# Side-chain changes in a minibinder against a bacterial glutathione peroxidase

The binder covered a patch of bacterial glutathione peroxidase built mostly from loops, with the start of a helix at one edge. This surface offered exposed glycine backbone, aromatic side chains including a tryptophan, and a lysine. All structures and outcomes here were computed, and none was measured experimentally.

Target sequence: MTRVYDFEAQTIQGKTVSLKEFEGKAMLIVNTASACGFTPQFAGLEDLHKEYGDRGLVVLGFPCNQFGAQDSGSNDEISSFCQLNYGVSFPMMAKIEVNGSDAHPLYQWLVKEAPGLLGTKAIKWNFTKFLIGKDGQVLKRYAPTDTPASLAKDIEAALA

Starting binder, 82 residues: QSRSEYFDEIIRIVERLKEKAGEELASVLQDFIERFEKLKNSDDKEKIRKVLEQALDFMIEFVEFDEEDRERYKRLMRKILQ

Backbone model:
């Protein structure tokens, strides 16, 4: 049985991290963009990190340029943007693709485990979210229109 | 009718959707409007096609985008790309 811990990702600084390092914690995985109408959601994601981080939640941001070309900058530029504008302190990963033949293996797995509305697997826009339980299984997929704050009840349940 | 006029008609459709949307969704729809305004001066048909199609897919998925307005949007897109 595949779990989130079977995957690796690169941090935005270029370091390879096994997601097994987060074993036993809940995880919120989000594809992000720095120039999107939903980009203010970084503030809400940081709020979740600060509220739930010491209680076992890990928030992971994956920059992606596939929707509206709204994250075309380098990893360094994206990192600086997130820190300077939103004070992001949760882990940001290196920019990836989330759809298509070159989609990161983690995202190929995520969309298979929790298809979107109408059963479609593809990621549809920036700030799509996946909640991972403490056992490493995907609990739920959230639309870009679901604000970070709106996930709090489900996060509380995942941490229980 | 000119290409600029077809863009203005598409923008009017998106403006109506924006008026009914919540704050964050309205902000994304405004991003599309601003991109469409800039595209009036572009000769890059592949870029125009990508932007118009991606906006259409977004609105179909996340906005109350009725069938009549969807079909009108598609017709205007075809006119722009001819």
């Amino acid at each position: 049985m595949t779990r989130v811990y079977d995957f690796e990702a690169q941090t935005i600084q270029g370091k390879t991290v096994s997601l097994k390092e987060f074993e036993g914690k809940a995880m919120l995985i989000v594809n992000t963009a720095s120039a999107c109408g939903f980009t203010p959601q970084f503030a809400g994601l940081e709020d979740l990190h600060k509220e739930y981080g010491d209680r076992g939640l890990v928030v992971l941001g994956f920059p992606c340029n596939q929707f509206g070309a709204q994250d075309s900058g380098s990893n360094d530029e994206i990192s600086s943007f997130c820190q300077l504008n939103y004070g992001v302190s949760f882990p940001m990963m290196a920019k990836i693709e989330v759809n298509g033949s070159d989609a990161h293996p983690l995202y190929q797995w995520l969309v298979k485990e929790a298809p979107g509305l109408l059963g479609t697997k593809a990621i549809k826009w920036n700030f799509t979210k996946f909640l991972i339980g403490k056992d490493g299984q995907v609990l739920k997929r959230y639309a870009p229109t679901d604000t970070p704050a709106s996930l709090a009840k489900d996060i509380e349940a995942a941490l229980a | 009718q000119s290409r600029s006029e077809y863009f203005d008609e598409i923008i009017r459709i998106v403006e109506r959707l924006k008026e009914k949307a919540g704050e964050e969704l309205a902000s994304v729809l405004q991003d599309f409007i601003e991109r469409f305004e800039k595209l009036k001066n572009s000769d890059d048909k592949e870029k125009i096609r990508k932007v118009l199609e991606q906006a259409l897919d977004f609105m179909i998925e996340f906005v109350e985008f009725d069938e009549e307005d969807r079909e009108r949007y598609k017709r205007l897109m075809r006119k722009i790309l001819q």

The binder's second helix lay along the target's Gly37 and Phe38, while its third ran past the target's Gln66–Gly68 loop, Lys124 and Pro144. Both reached the target's Trp125. Each trial changed the binder and was compared with the template, meaning the best design up to that point.

## Trial 1: Gln54→Tyr

With Gln54→Tyr, the binder was predicted to bind less readily. Gln54 had hydrogen-bonded to the backbone of target Gln66 and Gly68 while resting against Phe67 and Trp125. The variant could not be placed reliably, perhaps because a tyrosine ring cannot reproduce the amide's bonds.

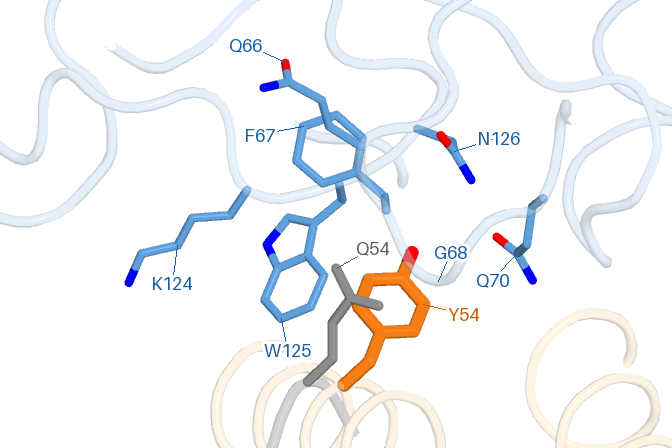
Gln54→Tyr near target Gln66, Phe67, Gly68 and Trp125, with the old side chain gray, the new one orange and target residues blue. These views use one predicted model apiece and draw its polar contacts as dashes; the text follows the consensus of the predictions, so the two can differ.

## Trial 2: Glu24→Lys + Asp31→Glu + Glu61→Ser + Phe62→Val

For this variant, we'd have expected much weaker binding than the template's. Glu24 had hydrogen-bonded to target Gln41, and Asp31 to the target's Gly37 backbone. Glu61 and Phe62 had both touched target Lys124. With both helices altered and no dependable pose, no single change could be blamed.

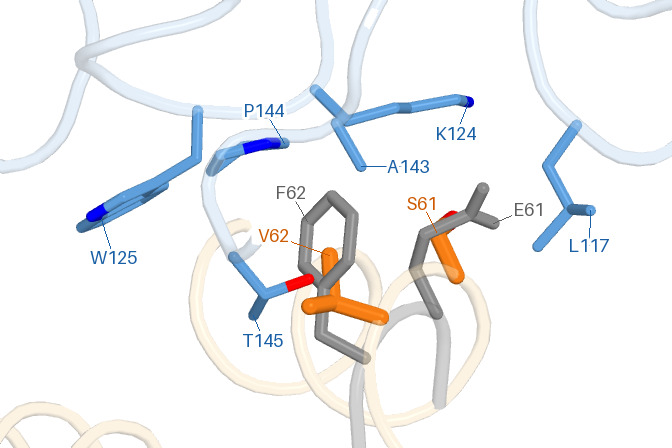
Phe62→Val and Glu61→Ser beside target Lys124, Trp125 and Pro144.

## Trial 3: Leu25→Phe + Asp31→Glu + Glu61→Leu + Phe62→Ser

Against the template, these changes were predicted to leave a far poorer binder. Leu25 had only grazed target Phe38 and Thr145, whereas Phe62 had covered target Lys124, Ala143 and Pro144. Serine offers little nonpolar surface to replace that ring, though the uncertain placement left this a guess.

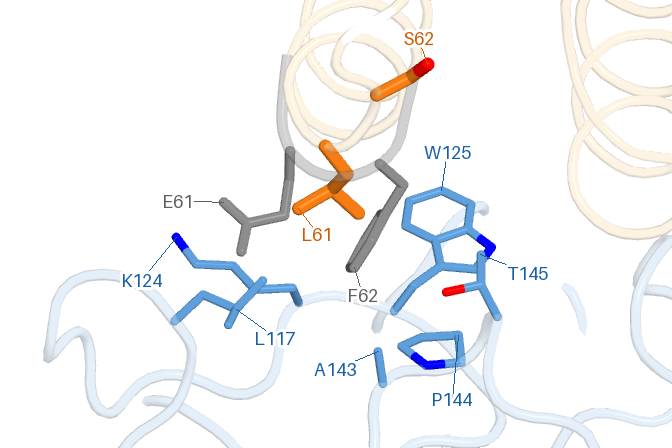
Glu61→Leu and Phe62→Ser, overlaid on the template's pose, near target Lys124, Ala143 and Pro144.

## Trial 4: Ser27→Tyr

For Ser27→Tyr, the model expected binding to fall. Ser27 had sat against target Gly37, and the variant had no trustworthy pose. The bulkier ring apparently did not suit this template, but the contacts did not show why.

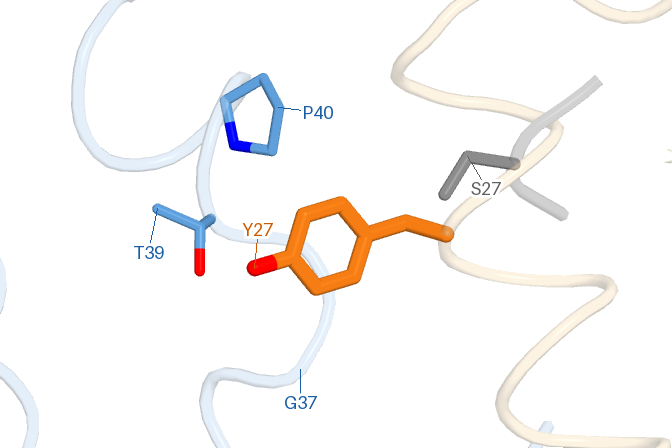
Ser27→Tyr beside target Gly37, Thr39 and Pro40.

## Trial 5: Glu61→Asn + Phe62→Asp

This pair, compared with the template, was predicted to reduce affinity. Both original residues had leaned on target Lys124, and no clear arrangement emerged without them. A carboxylate may have been a poor match for the nonpolar target Ala143 and Pro144.

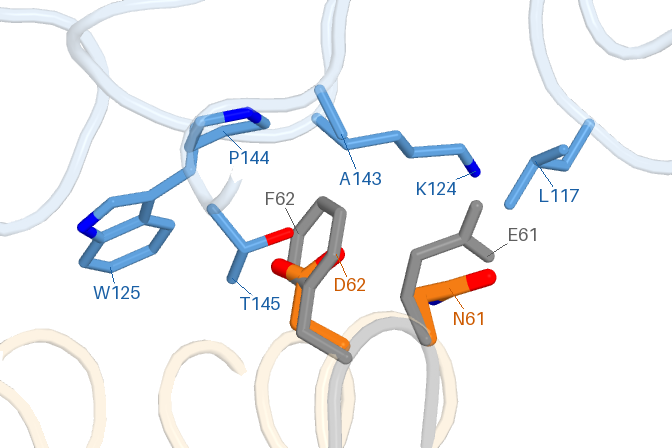
Phe62→Asp and Glu61→Asn, overlaid on the template's pose, near target Lys124, Ala143 and Pro144.

## Trial 6: Val28→Gln + Phe62→Leu

These changes seemed to diminish predicted affinity sharply. Val28 had fitted against target Gly37 and Phe38, where the longer glutamine may have lacked room. Leucine kept position 62 nonpolar, but without a settled pose the effects could not be separated.

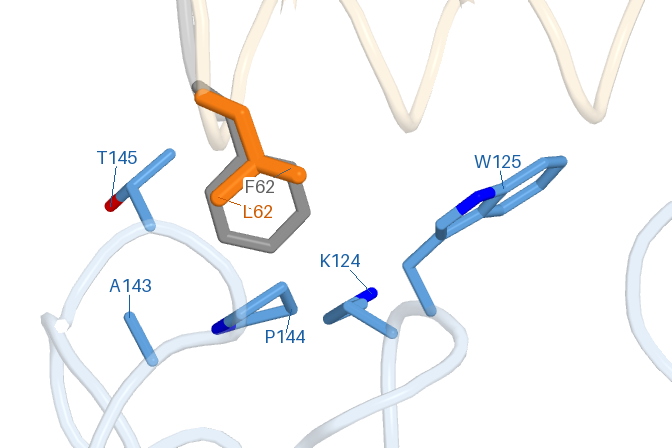
Phe62→Leu near target Lys124, Ala143 and Pro144.

## Trial 7: Ser27→Glu + Gln54→Glu + Phe58→His + Phe62→Asn

So changed, the binder was predicted to bind far less readily, and its position became uncertain. Phe58 had spanned target Phe38 and Trp125. Glutamate at 54 lacks glutamine's hydrogen-bond donor, which could have mattered against the target's backbone, although any of the changes might have contributed.

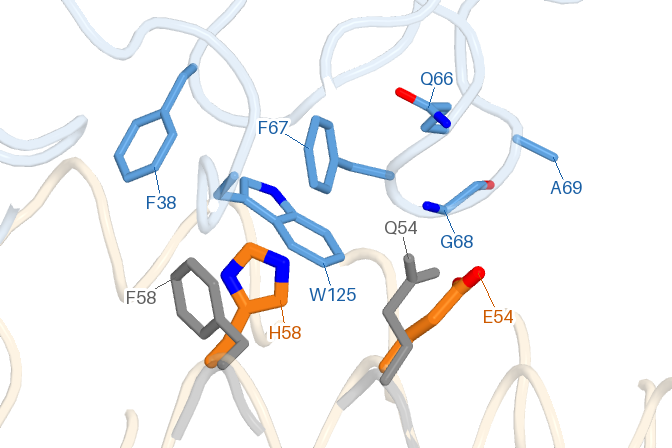
Gln54→Glu and Phe58→His, overlaid on the template's pose, near target Phe38, Gln66, Gly68 and Trp125.

## Trial 8: Glu24→Trp + Leu25→Phe + Gln54→Arg + Phe58→Leu

Here we'd have expected binding well below the template's. Two large rings replaced residues next to target Phe38, and arginine replaced the amide bonded to the target's Gln66–Gly68 loop. Crowding and lost hydrogen bonds were both plausible, but no reliable pose was available to check.

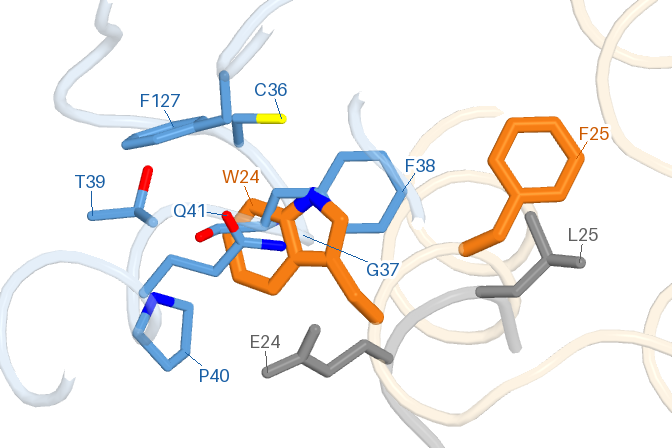
Glu24→Trp and Leu25→Phe, overlaid on the template's pose, near target Gly37, Phe38 and Gln41.

## Trial 9: Glu24→Ile + Val28→Met + Glu61→Leu + Phe62→Glu

Relative to the template, this set was predicted to make a poorer binder, with no convincing placement. Isoleucine could not keep Glu24's hydrogen bond to target Gln41, methionine added length beside target Gly37, and glutamate put charge where Phe62 had met target Pro144.

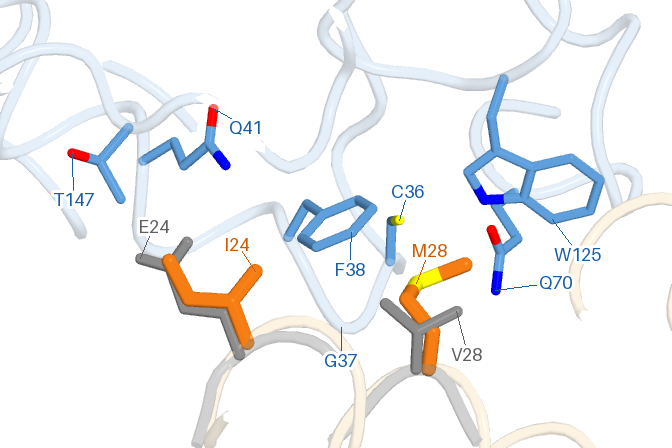
Glu24→Ile and Val28→Met, overlaid on the template's pose, near target Gly37, Phe38 and Gln41.

## Trial 10: Leu25→Asp + Asp31→Thr

For this pair, the model expected binding to drop steeply. Aspartate brought charge to a position near the target's Phe38 ring, while threonine replaced the carboxylate bonded to target Gly37. The variant's pose was unresolved, so neither explanation could be confirmed.

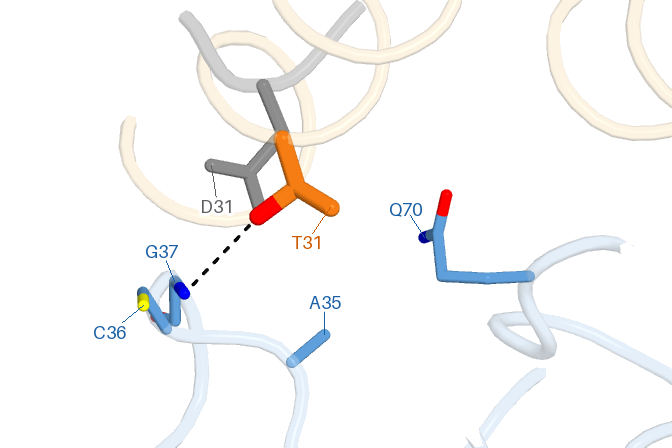
Asp31→Thr beside target Cys36, Gly37 and Gln70.

## Trial 11: Ser27→Tyr + Val28→Asp + Asp31→Met + Phe62→Val

This combination was predicted to enhance affinity over the template, and it became the new template. Where Val28 had made only nonpolar contact, Asp28 hydrogen-bonded to the target's Gly37 backbone, Gln70 and Trp125. Met31 gave up Asp31's bond to Gly37 and lay against target Gly68 and Gln70. In effect, the carboxylate had moved one helical turn, to a spot with more partners.

Tyr27 reached target Cys36 as well as Gly37, and Val62 met target Pro144 and Thr145, leaving Lys124 and Ala143. Elsewhere, binder Glu24, Leu25 and Asp57 gained contact with target Gly37, Phe38 and Lys124, respectively. Binder Glu24 lost its bond to target Gln41, and binder Phe58 left target Phe38.

Tyr27 had fared worse alone, and Val62 had been part of a losing set, so context evidently mattered. No change could take the credit individually.

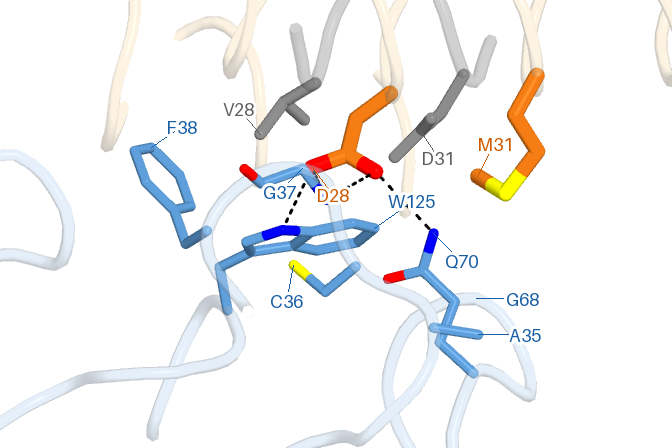
Val28→Asp and Asp31→Met among target Gly37, Gly68, Gln70 and Trp125.

## Trial 12: Leu25→Val + Asp28→Gln

These changes seemed to cut predicted affinity severely. Leu25 had touched target Phe38, and Asp28 had linked target Gly37, Gln70 and Trp125. The variant lacked a credible pose, possibly because longer, neutral glutamine could not maintain that network.

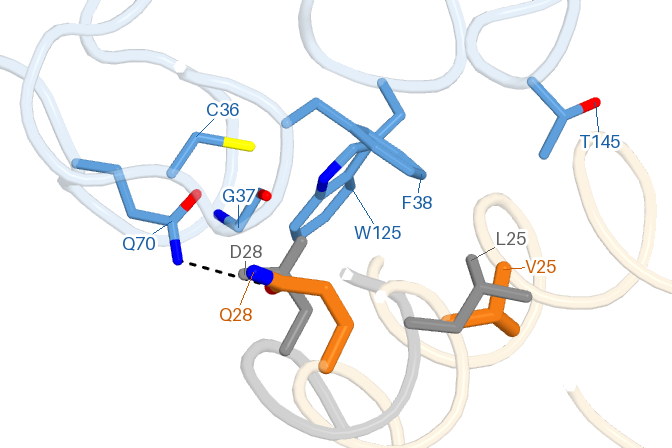
Asp28→Gln and Leu25→Val near target Gly37, Phe38, Gln70 and Trp125.

## Trial 13: Phe32→Trp + Asp57→Asn

With these changes, the binder was predicted to bind less readily. Trp32 still met target Trp125, but neutral Asn57 lost Asp57's salt bridge to target Lys124 and hardly reached it. Binder Asp28 also lost its hold on Trp125, and binder Val62 traded target Pro144 for Trp125. The larger ring may have disturbed its neighbours, adding to the cost of the lost charge.

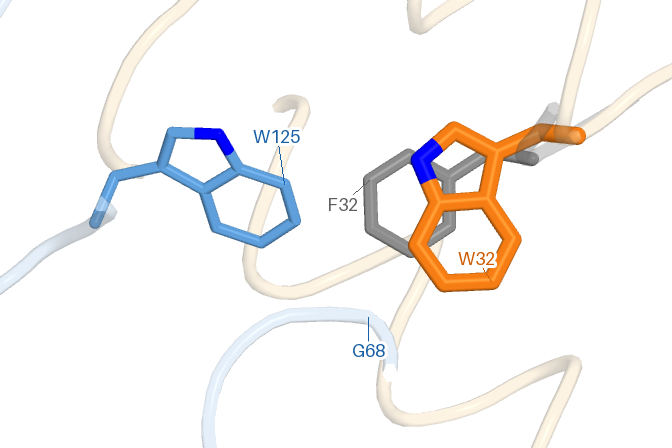
Phe32→Trp beside target Gly68 and Trp125.

## Trial 14: Val63→Ala

For Val63→Ala, we'd have expected stronger binding than the template's, and the change was carried forward. This loop position had no persistent contact with the target before or after, so the contacts did not explain the gain.

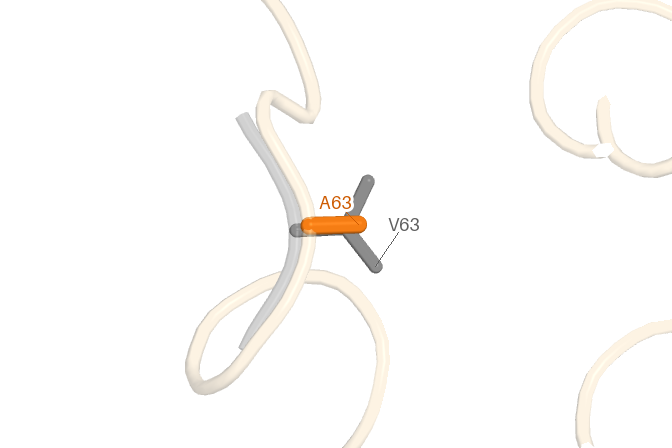
Val63→Ala, with no target residue close enough to draw.

## Trial 15: Met59→His

Against the template, Met59→His was predicted to leave a poorer binder. Neither side chain steadily touched the target. Binder Glu61 gained a salt bridge to target Arg141, while binder Val62 exchanged target Thr145 for Trp125. This suggested an indirect shift in the third helix, which the new salt bridge did not offset.

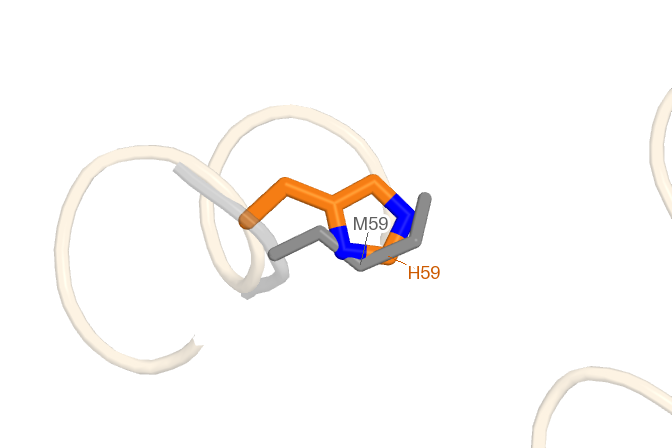
Met59→His, with no target residue within drawing range.

## Trial 16: Leu25→Val + Phe58→His

For this pair, the model expected binding to rise, and both changes entered the template. Val25 kept the contact with target Phe38, and His58 kept that with target Trp125. Smaller side chains may have fitted more easily, though the unchanged partners gave no clear reason. Val25's acceptability here also pointed toward Asp28→Gln as the likelier problem in trial 12.

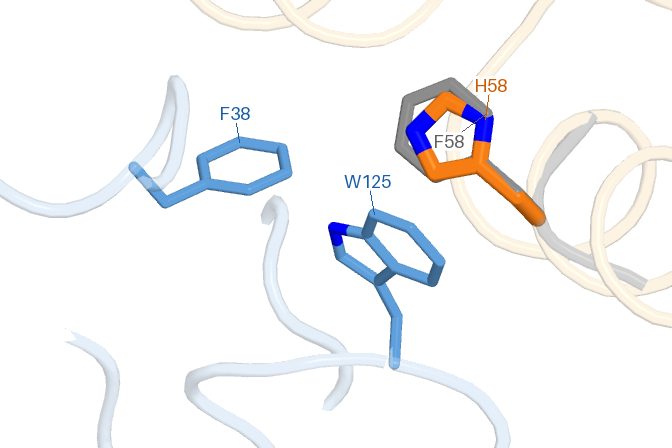
Phe58→His beside target Phe38 and Trp125.

## Trial 17: Val25→Tyr + Met31→Leu + Gln54→Leu + Val62→His

This set was predicted to reduce affinity greatly, and it could not be positioned with certainty. Leucine could not form Gln54's hydrogen bonds to the target backbone. Rings also replaced both valines touching target Phe38, and a branched chain replaced Met31 beside target Gly68, leaving several possible causes.

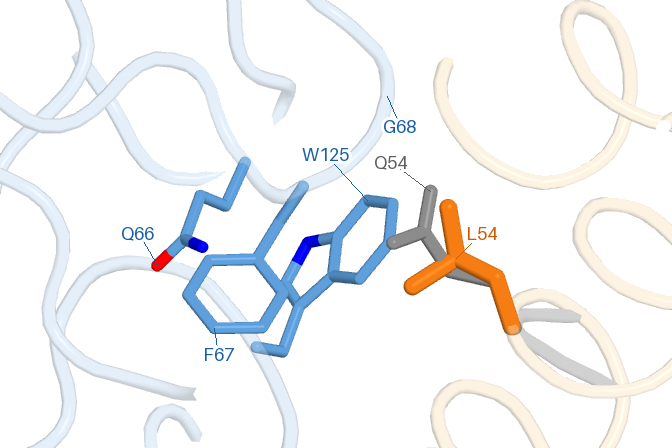
Gln54→Leu, overlaid on the template's pose, near target Gln66, Phe67, Gly68 and Trp125.

## Trial 18: Tyr27→Ala + Asp28→Asn

These changes seemed to weaken predicted affinity drastically, leaving no reliable pose. Alanine removed the ring that had covered target Cys36 and Gly37. Asparagine is close to aspartate in size but swaps an accepting oxygen for a donor, which may have broken the network with target Gly37, Gln70 and Trp125.

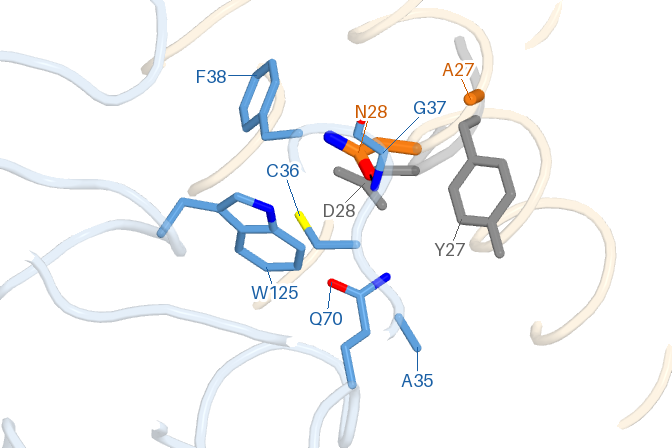
Asp28→Asn and Tyr27→Ala near target Cys36, Gly37, Gln70 and Trp125.

## The final design and what the target wants

The best design came from trial 16 and carried Leu25→Val + Ser27→Tyr + Val28→Asp + Asp31→Met + Phe58→His + Phe62→Val + Val63→Ala. It was predicted to bind far better than the start, with a confidently modelled interface.

Final binder: QSRSEYFDEIIRIVERLKEKAGEEVAYDLQMFIERFEKLKNSDDKEKIRKVLEQALDHMIEVAEFDEEDRERYKRLMRKILQ

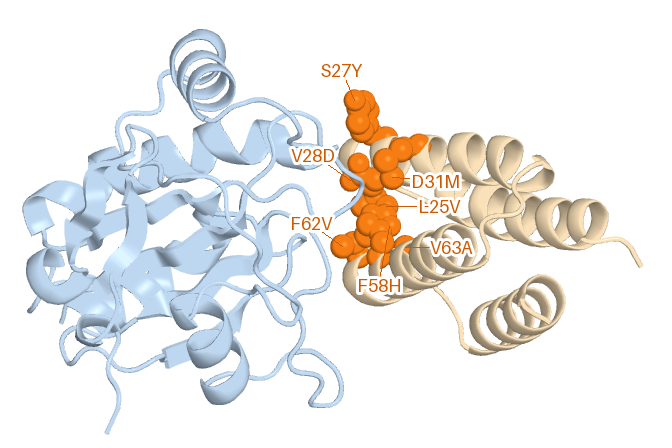
The final complex, with the target pale blue, the binder pale orange and side chains that differ from the start as orange spheres.

The predictions favored short or amide-bearing polar groups matched to the target's loops. Binder Asp28 bonded to target Gly37, Gln70 and Trp125, while binder Gln54 and Arg35 bonded to the backbone of the target's Gln66–Gly68 loop. Binder Asp57 supplied a negative charge for target Lys124.

Around these, the predictions favored compact nonpolar side chains at binder positions 25 and 62, against target Phe38 and Pro144, and Phe32 and His58 against target Trp125. Tyr27 and Met31 suited the target's glycine-bearing loops in the company of Asp28, and alanine was preferred to valine at binder position 63.

The predictions argued against replacing binder Gln54, turning Asp28 or Asp57 into amides, placing rings at position 25 or acids at 62, and putting histidine at 59. Most of these warnings came from combined changes, so they apply most firmly to the combinations tried.